# Editing a nanobody against a Nif11-like leader peptide

The starting design is a 120-residue nanobody that rests its CDR1, CDR3 and part of its framework against a largely helical surface. That surface belongs to a Nif11-like leader peptide family natural product from an unclassified Synechococcus, possibly one domain of a larger protein.

Target sequence: MQAVPSAPGLMAPERTVHTSLDDLHALQRLASHDPVFAQALKNTGSTHAAASLAARHGLHVSAESLWRNRGRHGLPTWRG

Starting nanobody: QVQLQESGGGLVQAGGSLRLSCAASGSSLTIKYMDWDRQAPGKQRELVATITSDGTLKYADSVKGRFTISRDNAKNTVYLQMNSLKPEDTAVYYCNALIRPGGEYSRYYWGQGTQVTVSS

Folding the sequences together gives this model.
């Protein structure tokens, strides 16, 4: 098997267009420029809930990345 | 459903100009803000310019005075006018936008990219 047909996620162009770091930066800009979103993000109870909220807005960031960047560039401080 | 399509890229000599366009396809769209990013081979993607719905404009220092971002809400299109181009501006340029369809959640959409090559 020369070219393995990948699962749709592996062949999907979304990962060839941008990285998770790019999504984090976009999330920070969204939080800085959209007060409704900023409040919703602040109201999450964990980085996992925040990651889920980001995904609903098309941004794919990990809970770990959010935790590492808590309190910076528009991101809230979660208690973990 | 919603897609962003960049156009206007190409090959240009140093000192030249190009105008990039980014059109959002879909019905009942409101563009909340829009970024132009660029990425040269082997480098991180970097922000070039931003326009928000309230008209605030921001530019990377490396492009201030040379690039201008603007939009045409009737066409759901955002433009990047690039003047006085330099070889270091060579990159794939992406438009990305926060778009709110009809009172739904705003979502962030990523463009496909258009190549800009500036030769000396």
């Amino acid at each position: 098997m020369q070219a393995v047909p990948s699962a749709p996620g592996l062949m999907a162009p979304e990962r060839t267009v941008h990285t998770s770091l790019d999504d984090l930066h976009a999330l920070q800009r969204l939080a800085s420029h959209d007060p409704v979103f900023a409040q919703a993000l602040k109201n999450t109870g964990s980085t996992h809930a925040a990651a889920s909220l980001a995904a609903r807005h098309g941004l794919h960031v990990s809970a770990e990345s959010l935790w590492r960047n808590r309190g910076r560039h528009g991101l809230p401080t979660w208690r973990g | 459903q919603v897609q962003l399509q960049e156009s206007g890229g190409g090959l240009v000599q140093a000192g030249g100009s190009l105008r990039l366009s980014c059109a959002a396809s879909g019905s009942s769209l409101t563009i909340k803000y829009m970024d132009w990013d660029r990425q040269a081979p082997g480098k991180q993607r970097e922000l070039v310019a931003t326009i928000t719905s309230d008209g605030t404009l921001k530019y990377a220092d490396s492009v201030k005075g040379r690039f201008t971002i603007s939009r045409d809400n009737a066409k759901n299109t955002v433009y990047l006018q690039m003047n006085s181009l330099k070889p270091e501006d060579t990159a794939v340029y992406y438009c990305n936008a926060l778009i709110r369809p009809g009172g739904e959640y705003s979502r962030y959409y990523w463009g496909q990219g258009t190549q800009v090559t500036v030769s000396s």

Numbering is sequential along each chain and follows no antibody scheme. All structures and binding effects here are model predictions, and experiments might show otherwise.

In CDR1, the binder's Y33 lies against target H33, and its D35 forms a salt bridge with target R29. In the framework, R45 pairs with target D22 and W110 covers target H18, D22, D23 and A26. In CDR3, residues 105 to 108 run past target R56 and H57, with Y108 also hydrogen bonding to target R29. Each round edits the best design so far, called the parent sequence.

## Round 1: Y33F

Y33F is predicted to have essentially no effect on binding. Like the tyrosine, this CDR1 phenylalanine rests on target H33, and it also reaches target L30. The hydroxyl appears dispensable here, but the added contact brings no clear gain, so the parent sequence stands.

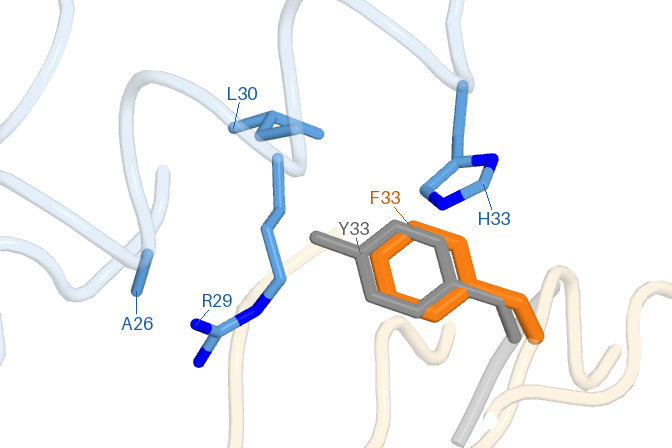
Y33F beside target A26, R29, L30 and H33, with the old side chain gray, the new one orange and target residues blue. Only one of the repeated predictions is pictured each time, with dashes for its possible hydrogen bonds; the description keeps to bonds found in a majority of the models.

## Round 2: K32N

For K32N, the prediction is improved binding relative to the parent sequence. Neither lysine nor asparagine at this CDR1 position holds a steady target contact, although binder W110 now touches target L59. The contacts offer no direct explanation for the gain. K32N is carried forward.

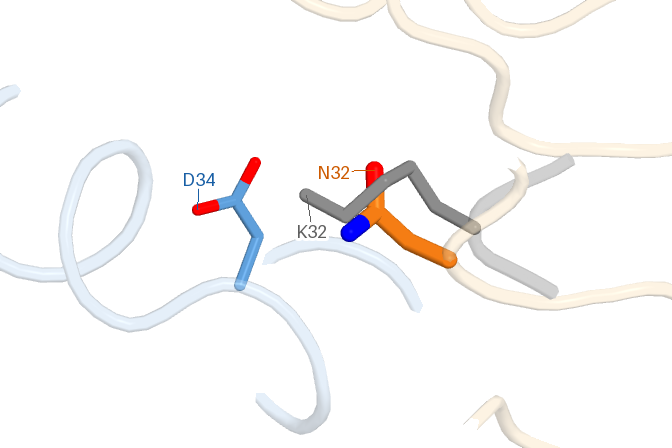
K32N near target D34.

## Round 3: E104P and R107L

It would seem that E104P and R107L, both in CDR3, leave predicted affinity lower. Position 104 has no steady contact before or after. L107 still leans on target H57 but cannot make arginine's hydrogen bond to the backbone of target R56. The pose shifts, and binder R45 loses its bond to the backbone of target V17. Neither edit can be blamed separately, and the pair is dropped.

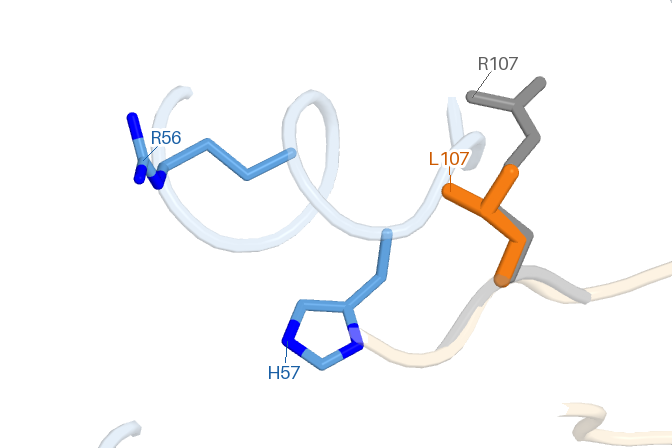
R107L with target R56 and H57, the old binder superimposed on the new pose.

## Round 4: T30S, Y33F, L98G and P101V

Together, T30S, Y33F, L98G and P101V are predicted to improve binding. Positions 30 in CDR1 and 101 in CDR3 remain without steady contacts. F33 gives up the hydrogen bond that Y33 makes to target R29 in this parent sequence, but packs against target R29, L30 and H33. In CDR3, L98 lay against target L30 and D34, whereas glycine only grazes L30.

The loop's contacts rearrange. Binder Y105 gains target V36 and F37, and the S106 backbone trades its bond with target H57 for one with D34. Binder Y108 loses its backbone bond to H57 and its contact with L59. Removing the leucine may let CDR3 settle differently, though no edit is isolated. All four are kept.

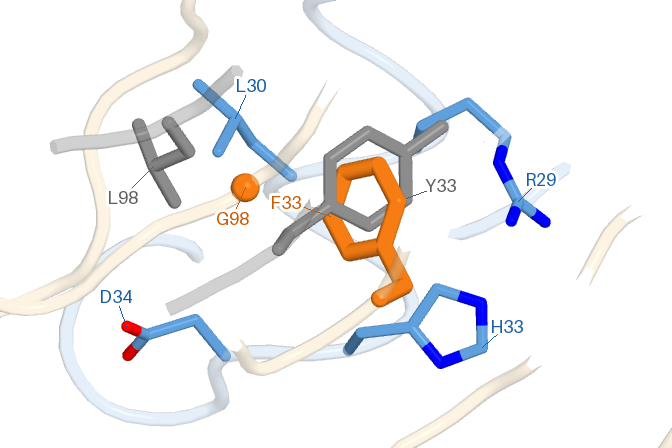
Y33F and L98G with target R29, L30, H33 and D34.

## Round 5: N32F and Y105Q

With N32F and Y105Q, computed binding is greatly weakened relative to the parent sequence. Binder N32 by now hydrogen bonds to the backbone of target H33; phenylalanine touches H33 and D34 but cannot supply that bond. Q105 keeps tyrosine's hydrogen bond to target H57 while losing the nonpolar contacts with V36 and F37. The pose shifts, and binder S106 regains its backbone bond to H57. Either loss could matter, and both edits are discarded.

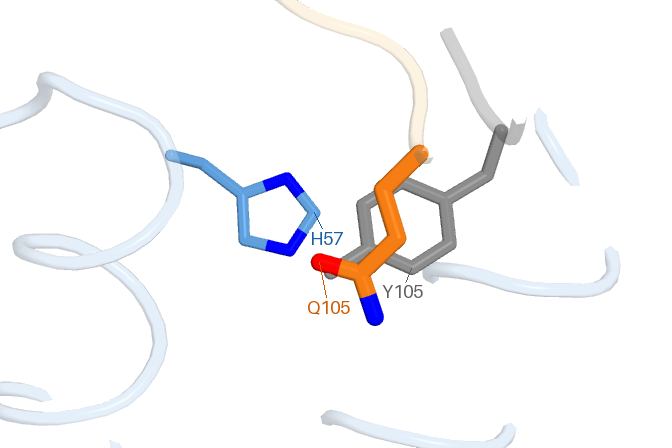
Y105Q with target H57, the old binder superimposed on the new pose.

## Round 6: R107L

R107L alone appears to leave predicted affinity higher. As in round 3, leucine stays against target H57 and forfeits the bond to the R56 backbone. Removing a positive charge near a target arginine may help, but the opposite result in round 3 suggests that any benefit depends on the surrounding sequence. R107L joins the parent sequence.

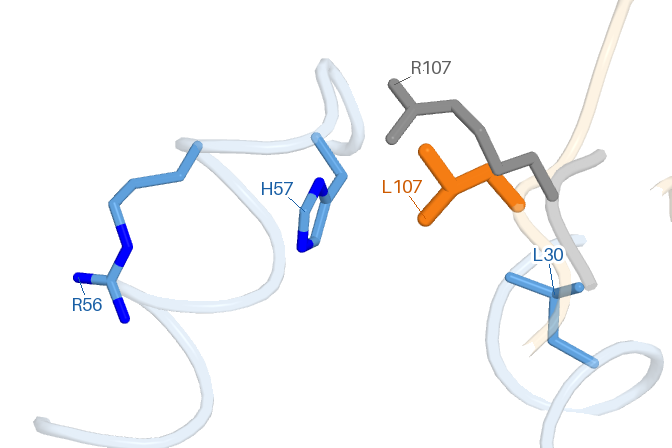
R107L with target L30, R56 and H57.

## Round 7: F33I, E104I, Y105N and Y108V

F33I, E104I, Y105N and Y108V are predicted to weaken binding severely, and the complex can no longer be placed reliably. Binder E104 only brushed target V36, but the three rings covered much of the site: F33 on target R29, L30 and H33, Y105 on V36, F37 and A40, and Y108 on A26, R29 and L30. Smaller side chains probably cannot fill that space. None is kept.

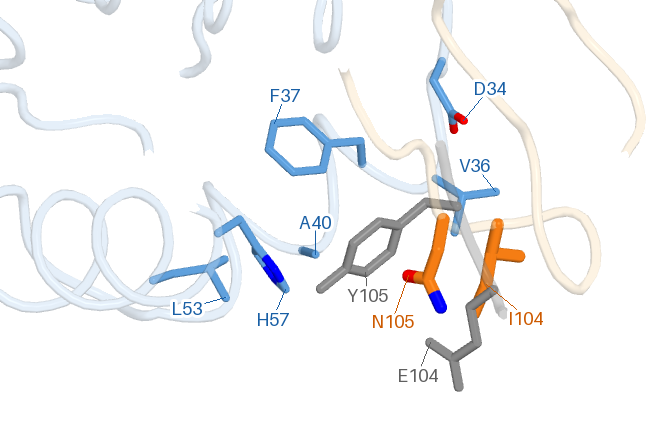
Y105N and E104I superimposed on the earlier pose, with target D34, V36, F37, A40, L53 and H57.

## Round 8: N32M and Y108L

For N32M with Y108L, the forecast is much weaker binding than the parent sequence, with no dependable pose. Methionine cannot reproduce asparagine's bond to the target H33 backbone, and leucine lacks the hydroxyl that binder Y108 offers target R29. Nonpolar bulk seems insufficient at one or both sites, and the pair is dropped.

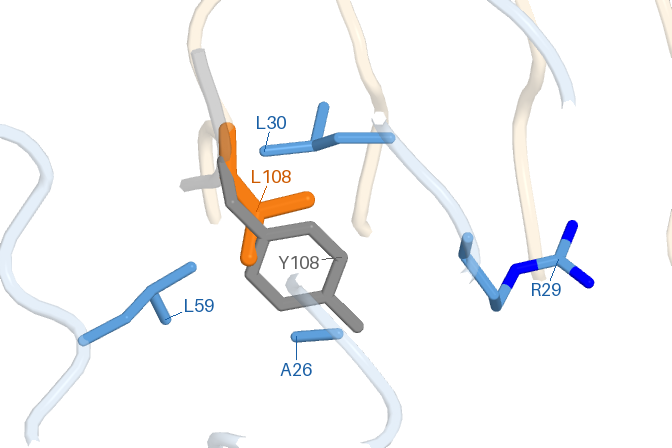
Y108L with target A26, R29, L30 and L59.

## Round 9: Y105H and Y108R

It would seem that Y105H and Y108R leave predicted affinity far lower, again without a trustworthy pose. Histidine offers a smaller, more polar ring to target V36, F37 and A40. Arginine would bring a positive charge beside target R29 and the nonpolar A26 and L30. Both are plausible mismatches, and the parent sequence is retained.

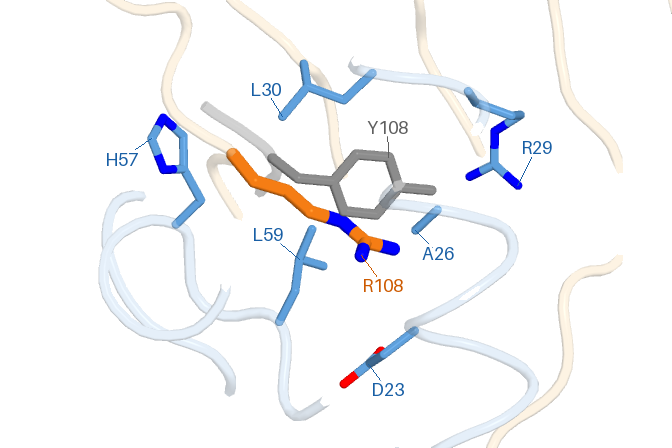
Y108R with target D23, A26, R29, L30, H57 and L59.

## Round 10: Y108F

Y108F is predicted to weaken binding. The ring still sits on target A26 and L30, but both the hydrogen bond and the packing with target R29 disappear. Since only a hydroxyl is removed, this comparison gives direct support for its role in engaging the arginine. Tyrosine stays.

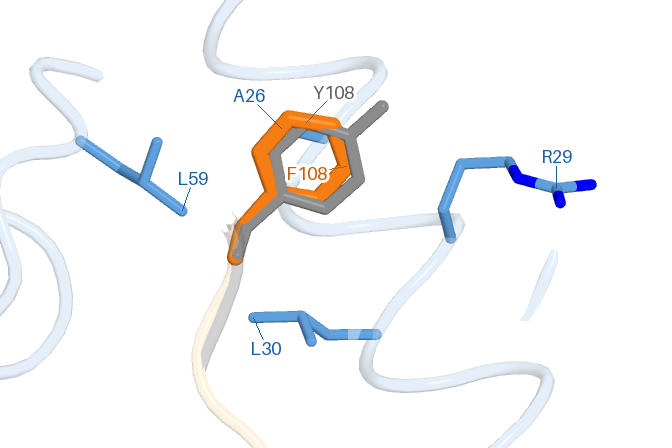
Y108F with target A26, R29, L30 and L59.

## Round 11: S106E and L107Y

With S106E and L107Y, modelled binding falls far below that of the parent sequence, and the pose becomes uncertain. Binder S106 hydrogen bonds to target D34 through both backbone and side chain, so glutamate would set one negative charge against another. Tyrosine may also crowd target H57, where leucine sat. Neither edit is adopted.

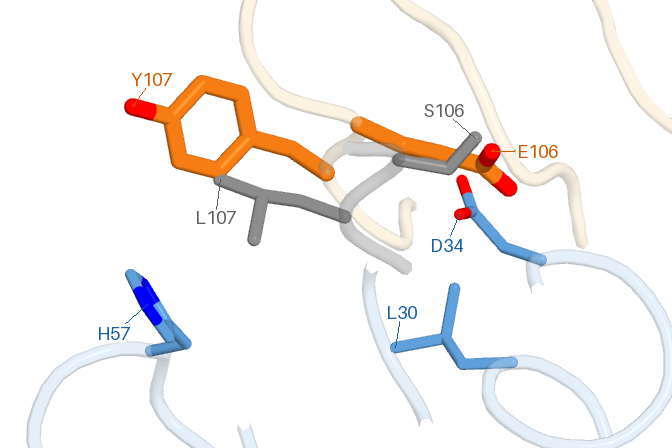
S106E and L107Y superimposed on the earlier pose, with target L30, D34 and H57.

## Round 12: T52L

T52L appears to leave predicted affinity far lower. Both threonine and leucine at this CDR2 position touch target H33, but the pose shifts. Binder N32 loses its bond and packing with H33 and bonds to target D34 instead, binder T50 meets H33, and R45 no longer packs on target D22. The larger side chain may displace the arrangement around the histidine. Threonine is retained.

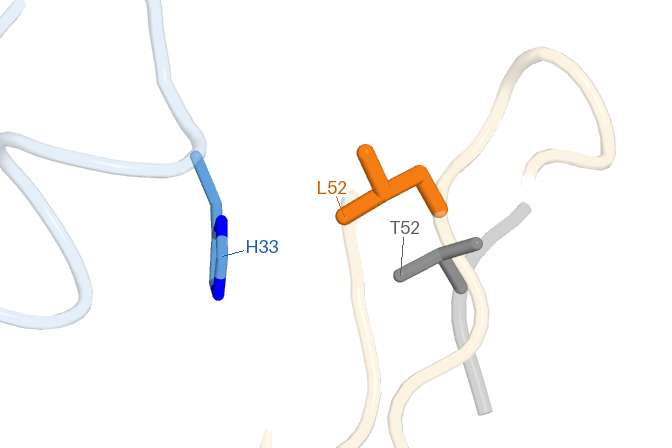
T52L with target H33.

## Round 13: L29I and S30R

L29I and S30R are predicted to leave binding about the same. Neither CDR1 position has a steady target contact before or after, which may explain why even an added charge is tolerated. The parent sequence stands.

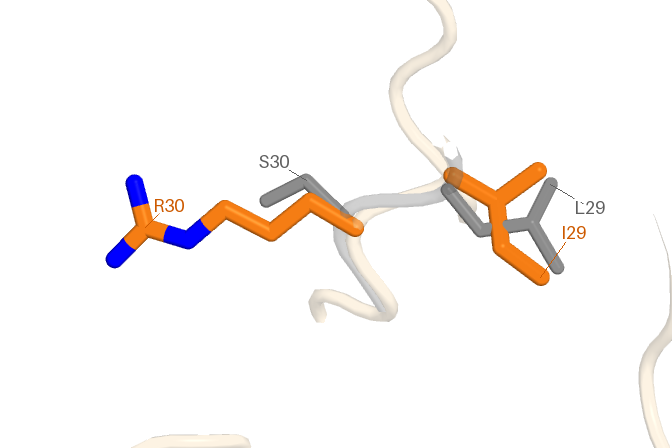
L29I and S30R, with no target residue near enough to draw.

## Round 14: N32T, T52I, Y105D and Y108S

For N32T, T52I, Y105D and Y108S, the prediction is greatly weakened binding relative to the parent sequence, with no reliable pose. The first two edits alter binder residues adjoining target H33. Aspartate would face the nonpolar target V36, F37 and A40, while serine is probably too short to replace tyrosine at target R29. The causes cannot be separated, and all four are discarded.

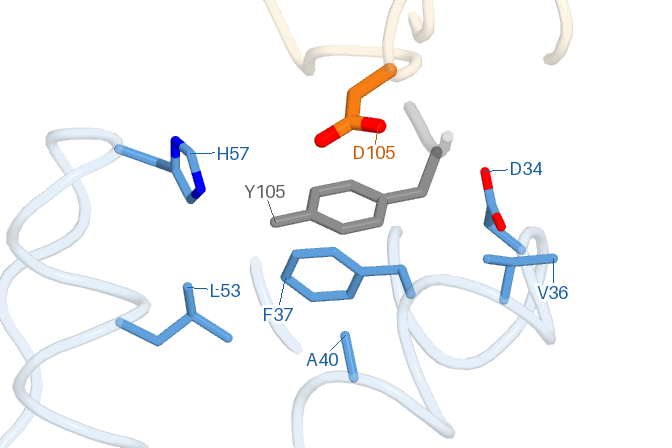
Y105D superimposed on the earlier pose, with target D34, V36, F37, A40, L53 and H57.

## Round 15: L57T and E104P

It would seem that L57T and E104P leave predicted affinity higher. Binder position 57, in CDR2, has no steady contact either way, and P104 only skims target V36, as glutamate did. The contacts do not explain the gain. Proline might stiffen CDR3 usefully in this background, but it is not isolated and was part of the unfavorable pair in round 3. Both edits are carried forward.

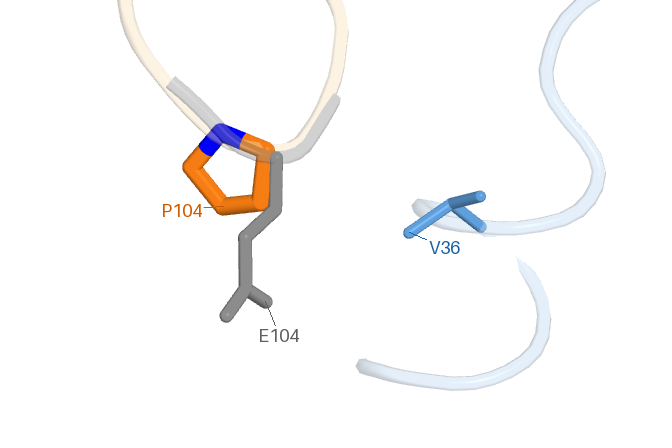
E104P with target V36.

## Round 16: Y105F and L107F

Y105F and L107F are predicted to weaken binding sharply. F105 keeps target V36, F37 and H57 but loses A40 and the hydrogen bond to H57. F107 touches H57 as leucine did, and the pose shifts. The missing hydroxyl, the bulkier neighbor or both may be responsible. The pair is dropped.

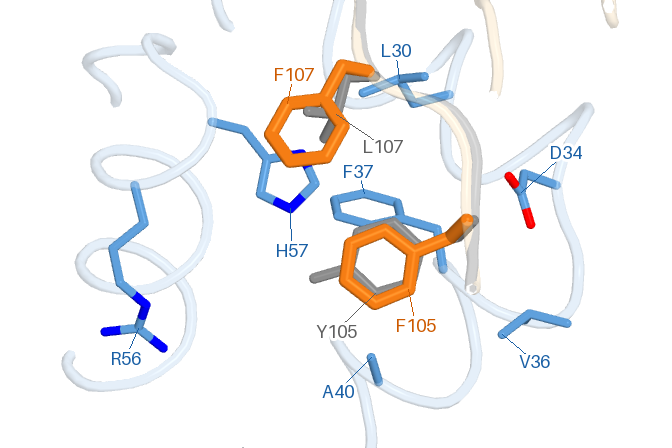
Y105F and L107F with target L30, D34, V36, F37, A40, R56 and H57.

## Round 17: D35L, N96P, S106K and Y108I

With D35L, N96P, S106K and Y108I, computed binding is far weaker than for the parent sequence, and no convincing pose emerges. Leucine and isoleucine cannot supply the salt bridge and hydrogen bond that binder D35 and Y108 make with target R29. Proline replaces a CDR3 asparagine that grazed the same arginine. Lysine complements target D34 in charge but may be too long for serine's place. None is kept.

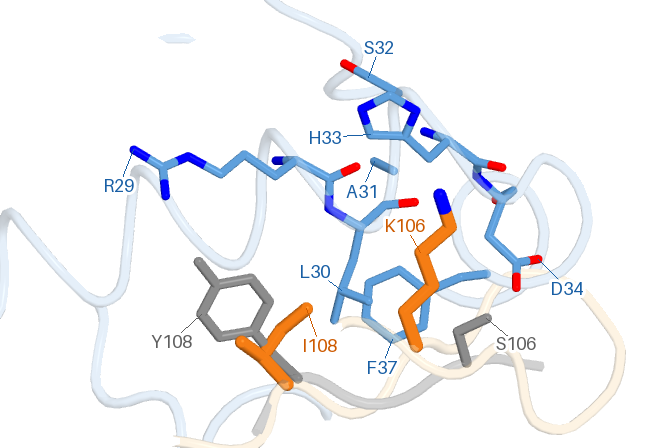
Y108I and S106K superimposed on the earlier pose, with target R29, L30, A31, S32, H33, D34 and F37.

## Round 18: N32T, Y105F, L107I and Y108F

N32T, Y105F, L107I and Y108F appear to leave predicted affinity far lower. Packing largely survives: I107 stays on target H57, T32 adds target D34, F108 adds L59, and binder T52 touches H33. However, positions 32, 105 and 108 lose their hydrogen bonds to the target's H33 backbone, H57 and R29, respectively. Packing evidently struggles to compensate, and the parent sequence stands.

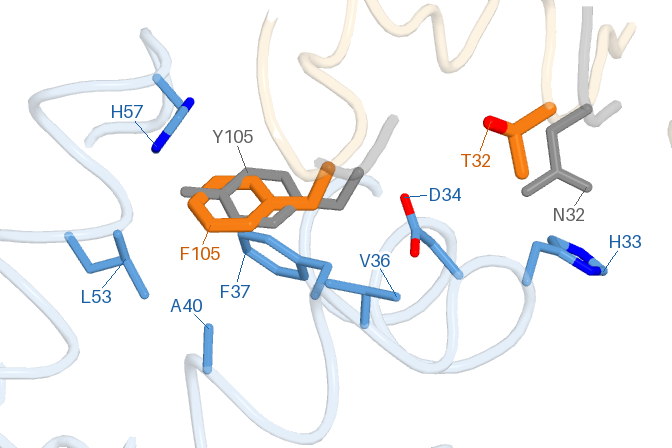
Y105F and N32T with target H33, D34, V36, F37, A40, L53 and H57.

## The resulting design

The best design comes from round 15 and carries T30S, K32N, Y33F, L57T, L98G, P101V, E104P and R107L. It is predicted to bind far better than the start, with a confidently modelled interface.

Final nanobody: QVQLQESGGGLVQAGGSLRLSCAASGSSLSINFMDWDRQAPGKQRELVATITSDGTTKYADSVKGRFTISRDNAKNTVYLQMNSLKPEDTAVYYCNAGIRVGGPYSLYYWGQGTQVTVSS

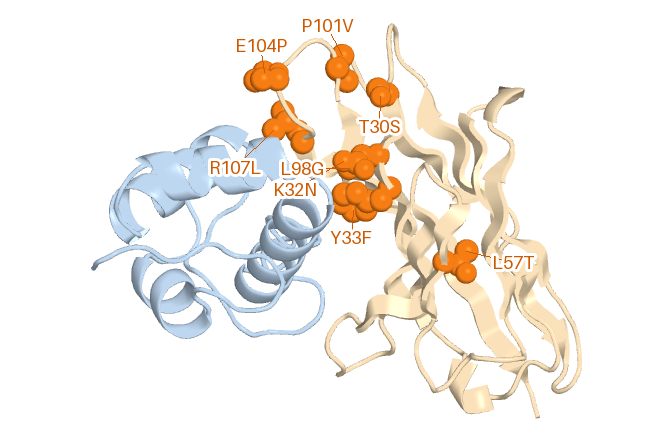
The final complex, with the target pale blue, the binder pale orange and side chains that differ from the start as orange spheres.

## What the predictions favor

The predictions favor aromatic packing combined with well-placed hydrogen bonds. Binder Y108 covers target A26 and L30 and bonds to R29, and removing its hydroxyl alone is unfavorable. Binder Y105 covers target V36, F37 and A40 and bonds to H57. Every variant replacing it fares much worse, though always with other edits present.

Target R29 is met by the binder's acidic D35 and D37, with F33 packed alongside. Small polar residues suit the region around target H33 and D34, namely binder N32, T52 and S106. Leucine at binder position 107 suits target H57 in the rearranged loop. The unedited framework completes the interface, with Q44 on target L21, R45 pairing with D22, and W110 spanning H18, D22, D23, A26 and L59.

The predictions argue against losing the hydroxyl at 108 or placing leucine at 52. Less directly, they discourage replacing Y105 or N32, putting long charged residues at 106, and adding aromatic bulk at 107. Favorable edits also turn up at positions with little or no target contact, and some depend on context, so each is best judged in the sequence that will carry it.